Mutating a minibinder against a DsrE-like protein

The target is a DsrE-like protein from Zymobacter.

Target sequence: MAATSLLITLNHAPHGSAWAREGLEVALVAASLDQSVTLLLAGDGVFVALRGQEAGPLGQKGTLRMLEGLEMYDIGPIQVDKASLKARGLSSDHLIEGCVMCDARALLSRHANILVF

Starting binder sequence: HFRPLSREEAIVRIIMQYYRMRKAGADRASLEFLFNFIREQLKKASPEEVEEIFDEVREELKDEDEEELEEVLEALLA

Here is the predicted structure of the unmutated complex.
Amino acid sequence: MAATSLLITLNHAPHGSAWAREGLEVALVAASLDQSVTLLLAGDGVFVALRGQEAGPLGQKGTLRMLEGLEMYDIGPIQVDKASLKARGLSSDHLIEGCVMCDARALLSRHANILVF
Amino acid sequence: HFRPLSREEAIVRIIMQYYRMRKAGADRASLEFLFNFIREQLKKASPEEVEEIFDEVREELKDEDEEELEEVLEALLA
């Protein structure tokens, strides 16, 4: 019954659209209002957590700083779909600190409240 | 480095995100969750706080369609 926990899944890369930034904003703000939040990166969303990537005009830097802010609000380790990461030739070594690899399907099945970005 | 948001600041921002997501055509379940979440937050606020929140949202979104925004704000209080 994890009905009060909110899962926010990011499925878009930080470049080319605002969806990743919008999802991170919702996560940050909901957590600041005492909502329990879990953040999942799946599909192209795994690029949101790449270490050392230079920001585009809209800002990979801004996205990365928002991820660091999520730790401030006690959003737990960022969940990164292992299959999505492997399909893109990436490993945990490419990700910022604070990430854990997960099975996105299992995580999605355990949450009643899911927002998709 | 982020600083903690005040409750009022957070509510202003989540209303703005709801509005943007609504305009962008986000899925119905996501919009329904945020709508209800915001209504719950507003119910905990005094009428004076709600007015301050809405005034700030209007200022932040002053370049948006005023009629559309007012419909959203009205629905959040209904």

All structures and changes in binding described here come from computation, not from measurement.

The first mutant, A10G+F37Q, is predicted to be very harmful. In the starting design, the binder's Ala10 rests against target Leu33, and its Phe37 covers target Ala30, Leu33 and Gln35. The mutant cannot be placed reliably on the target. Glycine may loosen the first helix, and polar glutamine may suit this largely nonpolar patch poorly, but their effects cannot be separated.

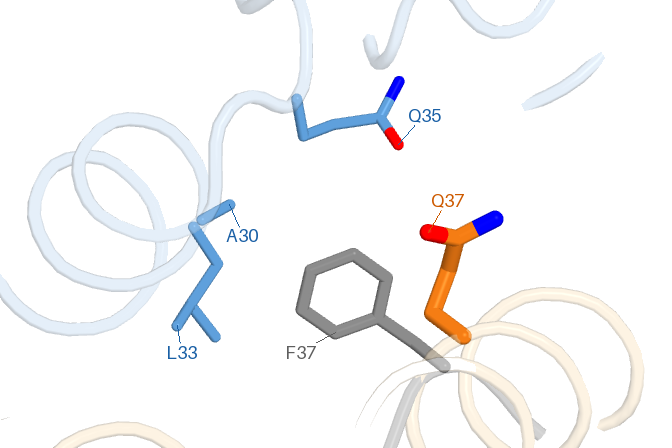
Close-up of F37Q with target Ala30, Leu33 and Gln35, showing the old side chain in gray, the new one in orange and target residues in blue. In every panel, a dashed line is a polar contact in that particular model; some don't hold up in repeat predictions, and the text doesn't count them.

R7K+I14D is also predicted to be very harmful. Binder Arg7 only grazes target Leu33, while Ile14, in the same helix, lies against target Val29. No dependable bound structure emerges for the mutant. Lysine preserves the charge at position 7, so the likelier problem is aspartate, whose charge is costly to bury beside a valine.

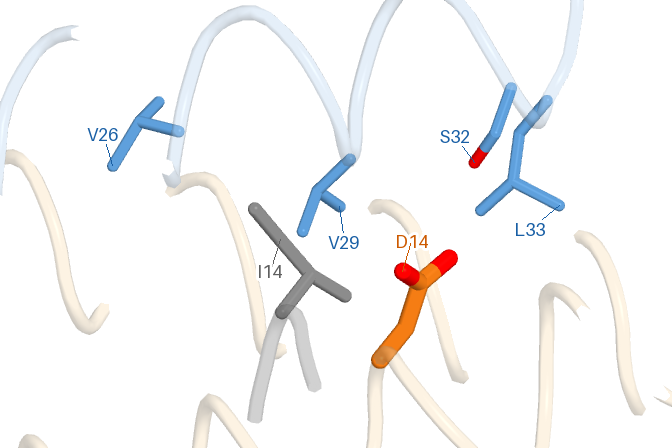
Close-up of I14D with target Val26, Val29, Ser32 and Leu33.

For F33M+Q41I, the prediction is a harmful change. Phe33, in the binder's second helix, touches target Leu6, Asn113 and Leu115; methionine keeps the last two but loses Leu6. Binder Gln41 meets target Leu33, which the shorter isoleucine hardly reaches. Although binder Gln17 gains contact with target Glu22, both mutated sites fit less closely, and either could account for the loss.

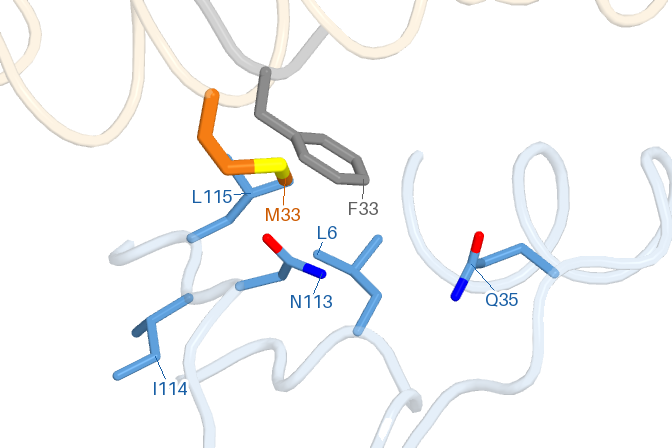
Close-up of F33M with target Leu6, Gln35, Asn113, Ile114 and Leu115.

P4K+I14F is predicted to be strongly harmful. Binder Pro4 lies in a loop against target Met72, and Ile14 faces target Val29. With both replaced, the model finds no convincing way to bind. A phenyl ring may be too large for position 14, though exchanging a rigid proline for a flexible, charged lysine could also contribute.

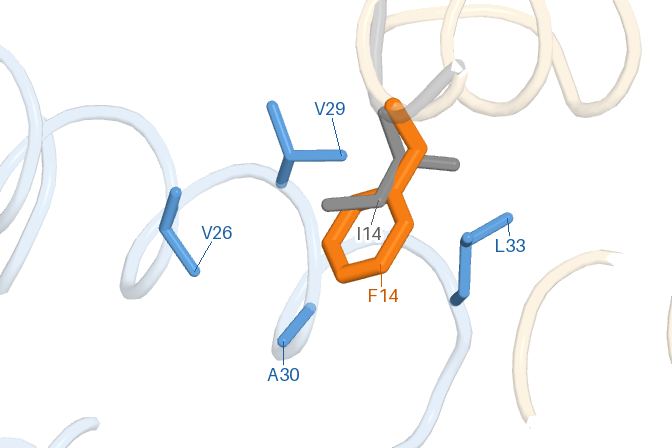
Close-up of I14F with target Val26, Val29, Ala30 and Leu33.

The mutant I14G+S30A is predicted to be very helpful, and it becomes the best design so far. Glycine gives up most of the contact that Ile14 makes with target Val29. At binder position 30, serine only skims target Ile114, Leu115 and Val116, whereas alanine settles against Phe117.

Contacts also shift elsewhere. Binder Met21 gains target Glu22 and Val26, and binder Phe33 gains Val26 while leaving Asn113. Binder Gln17 and Leu34 lose their contacts with target Val26 and Leu115, respectively. Removing bulk may let the helices seat differently, although this pair does not show which mutation matters more.

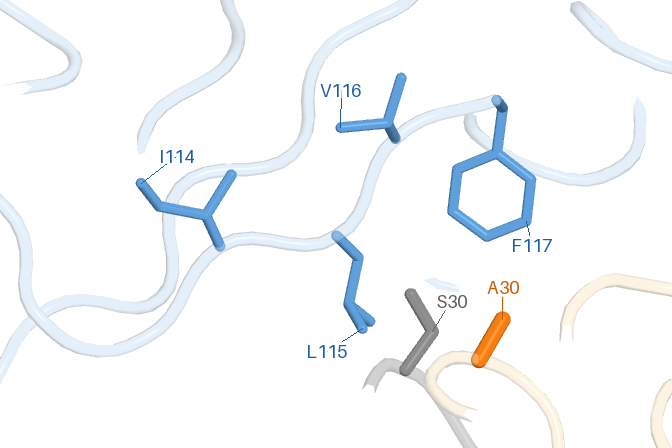
Close-up of S30A with target Ile114, Leu115, Val116 and Phe117.

Added to that design, F2P+E68L is predicted to be helpful, and both mutations are carried forward. Phe2, in the binder's opening loop, touches target Glu68, Gly69 and Met72, while proline merely brushes Met72. The binder's own position 68, in its fourth helix, has no lasting target contact as either glutamate or leucine. Binder Gln17 gains a hydrogen bond to target Glu22, and Met21 loses Glu22 and Val26. These contacts do not readily explain the improvement.

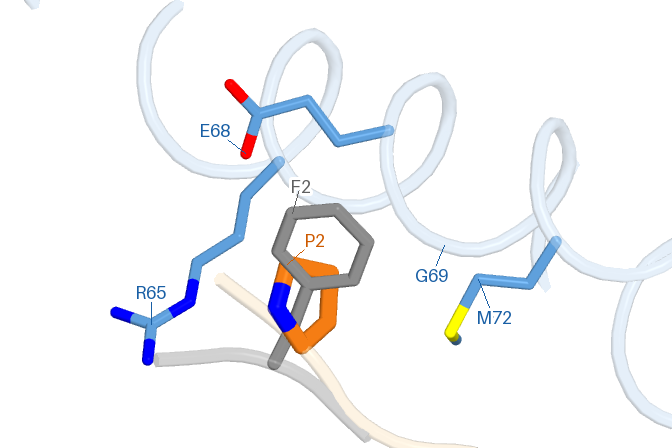
Close-up of F2P with target Arg65, Glu68, Gly69 and Met72.

I11T+L34W comes out as harmful in the prediction. Binder Ile11 leans on target Leu33, a contact that the smaller, more polar threonine nearly loses. At binder position 34, leucine scarcely reaches target Val26, while tryptophan spreads over Val26, Val29 and Ala30. Binder Phe33 also regains target Asn113. The added contact brings no net benefit, perhaps because the large ring crowds the interface or because the isoleucine is missed.

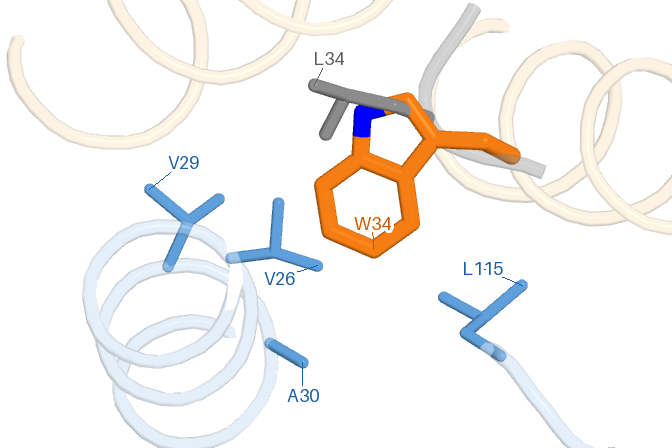
Close-up of L34W with target Val26, Val29, Ala30 and Leu115.

The single mutation F37L is predicted to be harmless, leaving the design about as good as before, and it is not adopted. Binder Phe37 now touches target Val29, Ala30, Leu33 and Gln35. Leucine retains all but Val29, while binder Ile11 loses target Leu33. Nonpolar coverage of this patch appears sufficient without an aromatic ring.

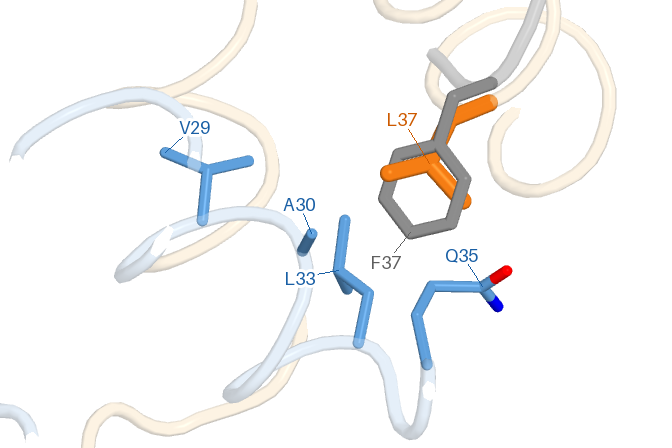
Close-up of F37L with target Val29, Ala30, Leu33 and Gln35.

A30N is predicted to be helpful and gives a new best design so far. Like the alanine it replaces, binder Asn30 touches target Phe117, but it adds a hydrogen bond to the backbone of target Val116. Backbone groups along a strand can offer partners to a short amide even among nonpolar side chains, which plausibly explains the gain. Meanwhile, binder Arg13 gains target Leu28 and Val29, and Met21 regains Glu22. Binder Leu5 loses target Leu28, and Gln17 loses its hydrogen bond to Glu22.

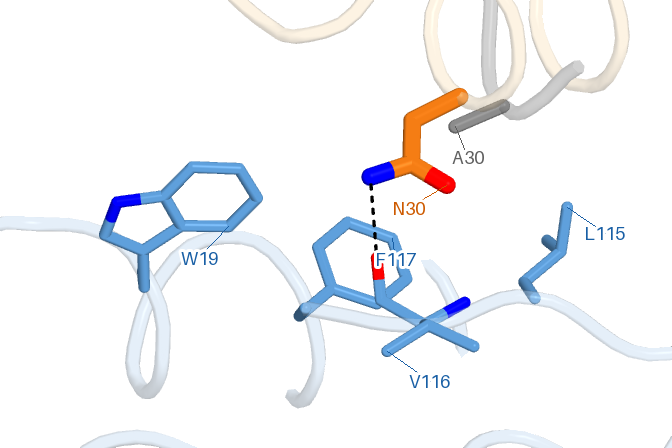
Close-up of A30N with target Trp19, Leu115, Val116 and Phe117.

With G14I+F33Y, the predicted effect is very harmful. Isoleucine restores the contact with target Val29 that binder Gly14 hardly makes. Tyrosine at binder position 33 keeps target Leu6 and Leu115, trades Val26 for Asn113, and hydrogen-bonds to Gln35. Binder Met21 and Asn30 gain target Phe117 and Leu115, respectively, but binder Pro4 loses target Tyr73, Arg13 loses Leu28, and Gln17 loses Glu25. The isoleucine may push the first helix out of place, though the tyrosine could share responsibility.

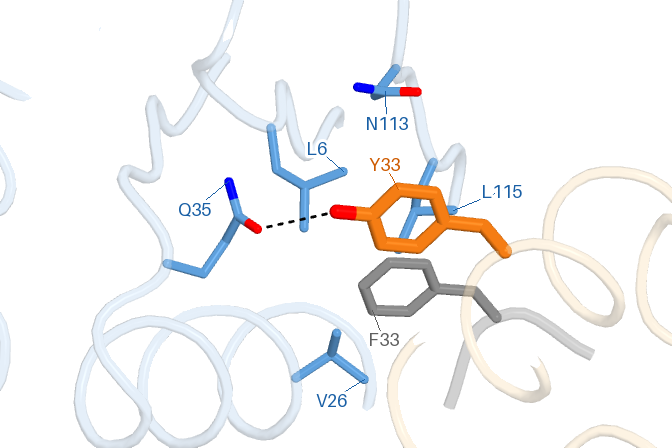
Close-up of F33Y with target Leu6, Val26, Gln35, Asn113 and Leu115.

G14L alone is predicted to be very harmful. Leucine presses against target Val29, which glycine only grazes, and the binder shifts on the target. Binder Gln17, Asn30 and Phe33 pick up contacts, but Pro4, Ile11 and Arg13 lose theirs with target Tyr73, Leu33 and Leu28, respectively. This mutant isolates position 14 and suggests that a bulky side chain there acts as a wedge. That reading also fits the results with isoleucine and phenylalanine.

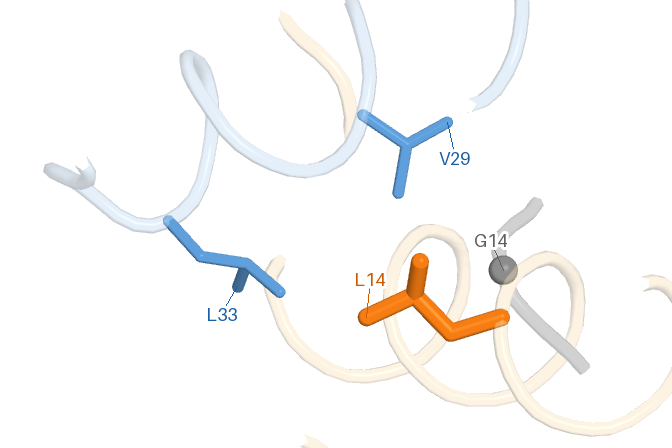
Close-up of G14L with target Val29 and Leu33.

Q41K is predicted to be harmless, with no clear gain, so Gln41 stays. Both side chains reach from the binder's second helix to target Leu33, and lysine adds a hydrogen bond to that residue's backbone. The bond may earn little because a flexible lysine must give up both mobility and contact with water to form it.

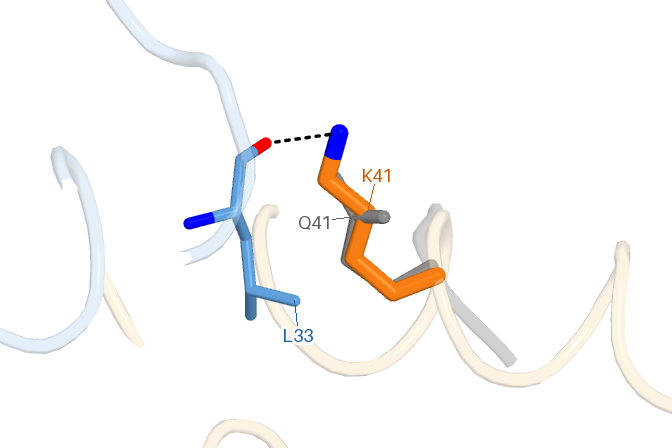
Close-up of Q41K with target Leu33.

The prediction for A10L+R13M is that it is severely harmful. Binder Ala10 fits against target Leu33, while Arg13 lies along target Glu25, Leu28 and Val29 and forms a salt bridge with Glu25. The mutant has no trustworthy modelled position on the target. Methionine cannot form the salt bridge, and leucine may overfill the space at position 10; either could be responsible.

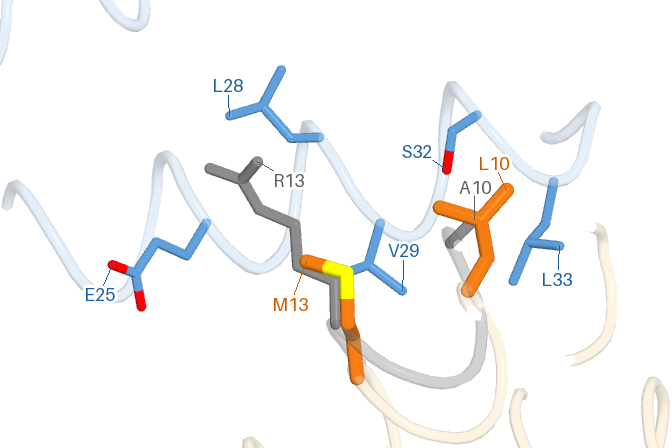
Close-up of A10L+R13M with target Glu25, Leu28, Val29, Ser32 and Leu33.

P4W is predicted to be harmless but offers no advantage, and Pro4 is retained. Tryptophan touches target Met72 and Tyr73 just as proline does, while neighboring binder Leu5 loses target Ser32. This loop position seems to have room for a large nonpolar side chain without rewarding it.

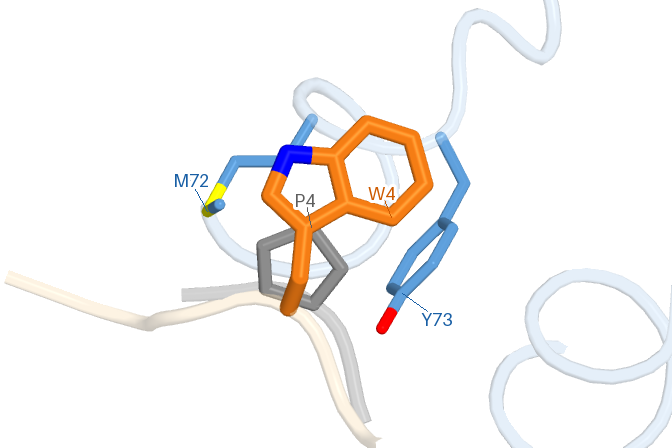
Close-up of P4W with target Met72 and Tyr73.

A10V+R13K is predicted to be harmful. Valine extends the contact of binder position 10 from target Leu33 to Val29 and Ser32. Lysine, despite its positive charge, loses the salt bridge and close contacts of Arg13 and only brushes target Val29. Binder Pro4, Leu5 and Ile11 also lose target Tyr73, Ser32 and Leu33, respectively. Arginine's longer reach may matter, or the branched valine may lift this end of the helix.

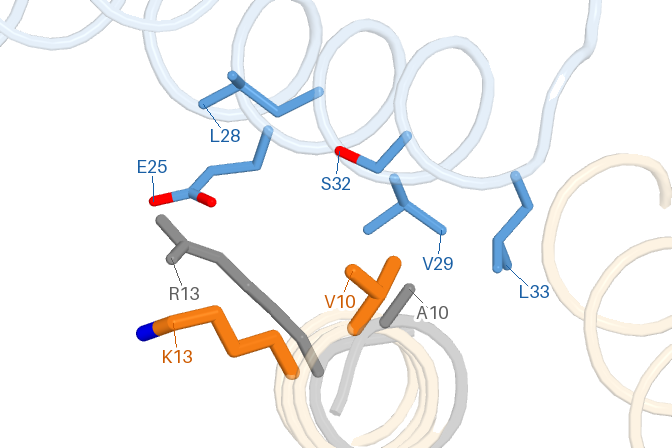
Close-up of A10V+R13K with target Glu25, Leu28, Val29, Ser32 and Leu33.

For A24Q+A26L, the predicted result is very harmful. Binder Ala24, in the first helix, and Ala26, in the following loop, make only faint contact with target Glu22. The new glutamine hydrogen-bonds to Glu22, and the leucine meets target Trp19. Binder Leu5 and Gln17 also gain contacts, but Arg13 loses target Leu28 and Val29, and Met21 loses Glu22. Binder Arg20 also comes close to the like-charged target Arg21. Repulsion and disturbed packing probably outweigh the gains.

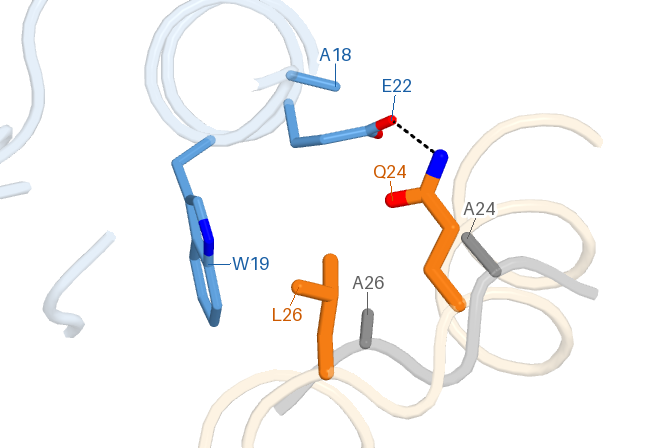
Close-up of A24Q+A26L with target Ala18, Trp19 and Glu22.

The best design overall carries F2P+I14G+S30N+E68L. It is predicted to be far better than the starting design, and its interface is modelled with confidence.

Final binder sequence: HPRPLSREEAIVRGIMQYYRMRKAGADRANLEFLFNFIREQLKKASPEEVEEIFDEVREELKDEDEELLEEVLEALLA

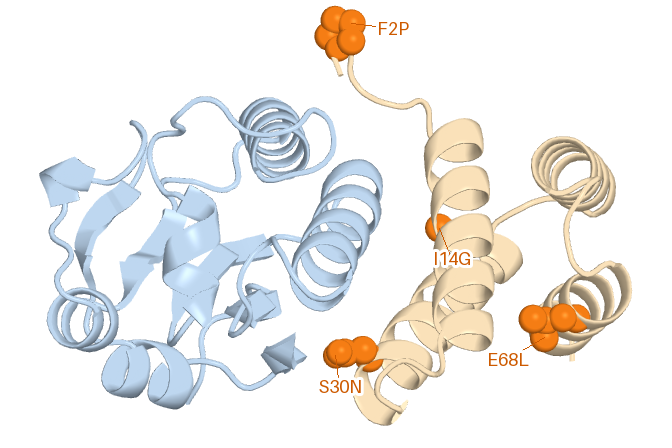
The final complex, with the target in pale blue, the binder in pale orange and side chains that differ from the start as orange spheres.

The predictions favor a binder that sits close to the target helix running from Trp19 to Leu33. Opposite target Val29, binder position 14 does best as glycine. Around target Leu33, the favored binder residues are a small Ala10, a nonpolar Ile11, phenylalanine or leucine at 37, and glutamine or lysine at 41. Binder Arg13 supplies the salt bridge to target Glu25, although the evidence for positions 10, 11 and 13 comes only from paired mutations.

On the target's strands, the predictions favor asparagine at binder position 30, bonded to the Val116 backbone, with binder Phe33 covering target Leu6 and Leu115 along with nearby Val26. Binder Gln17, Met21 and Asp27 extend the interface over target Glu25, Glu22 and Trp19. At the other end, binder position 4 accepts proline or tryptophan against target Met72 and Tyr73, and Leu5 makes a backbone hydrogen bond to Tyr73.

The predictions argue against bulk at binder position 14 and, less directly, against charge there, larger residues at 10, 24, 26 and 34, and positive charge near target Arg21. An added contact is worth little if making it displaces the rest of the interface.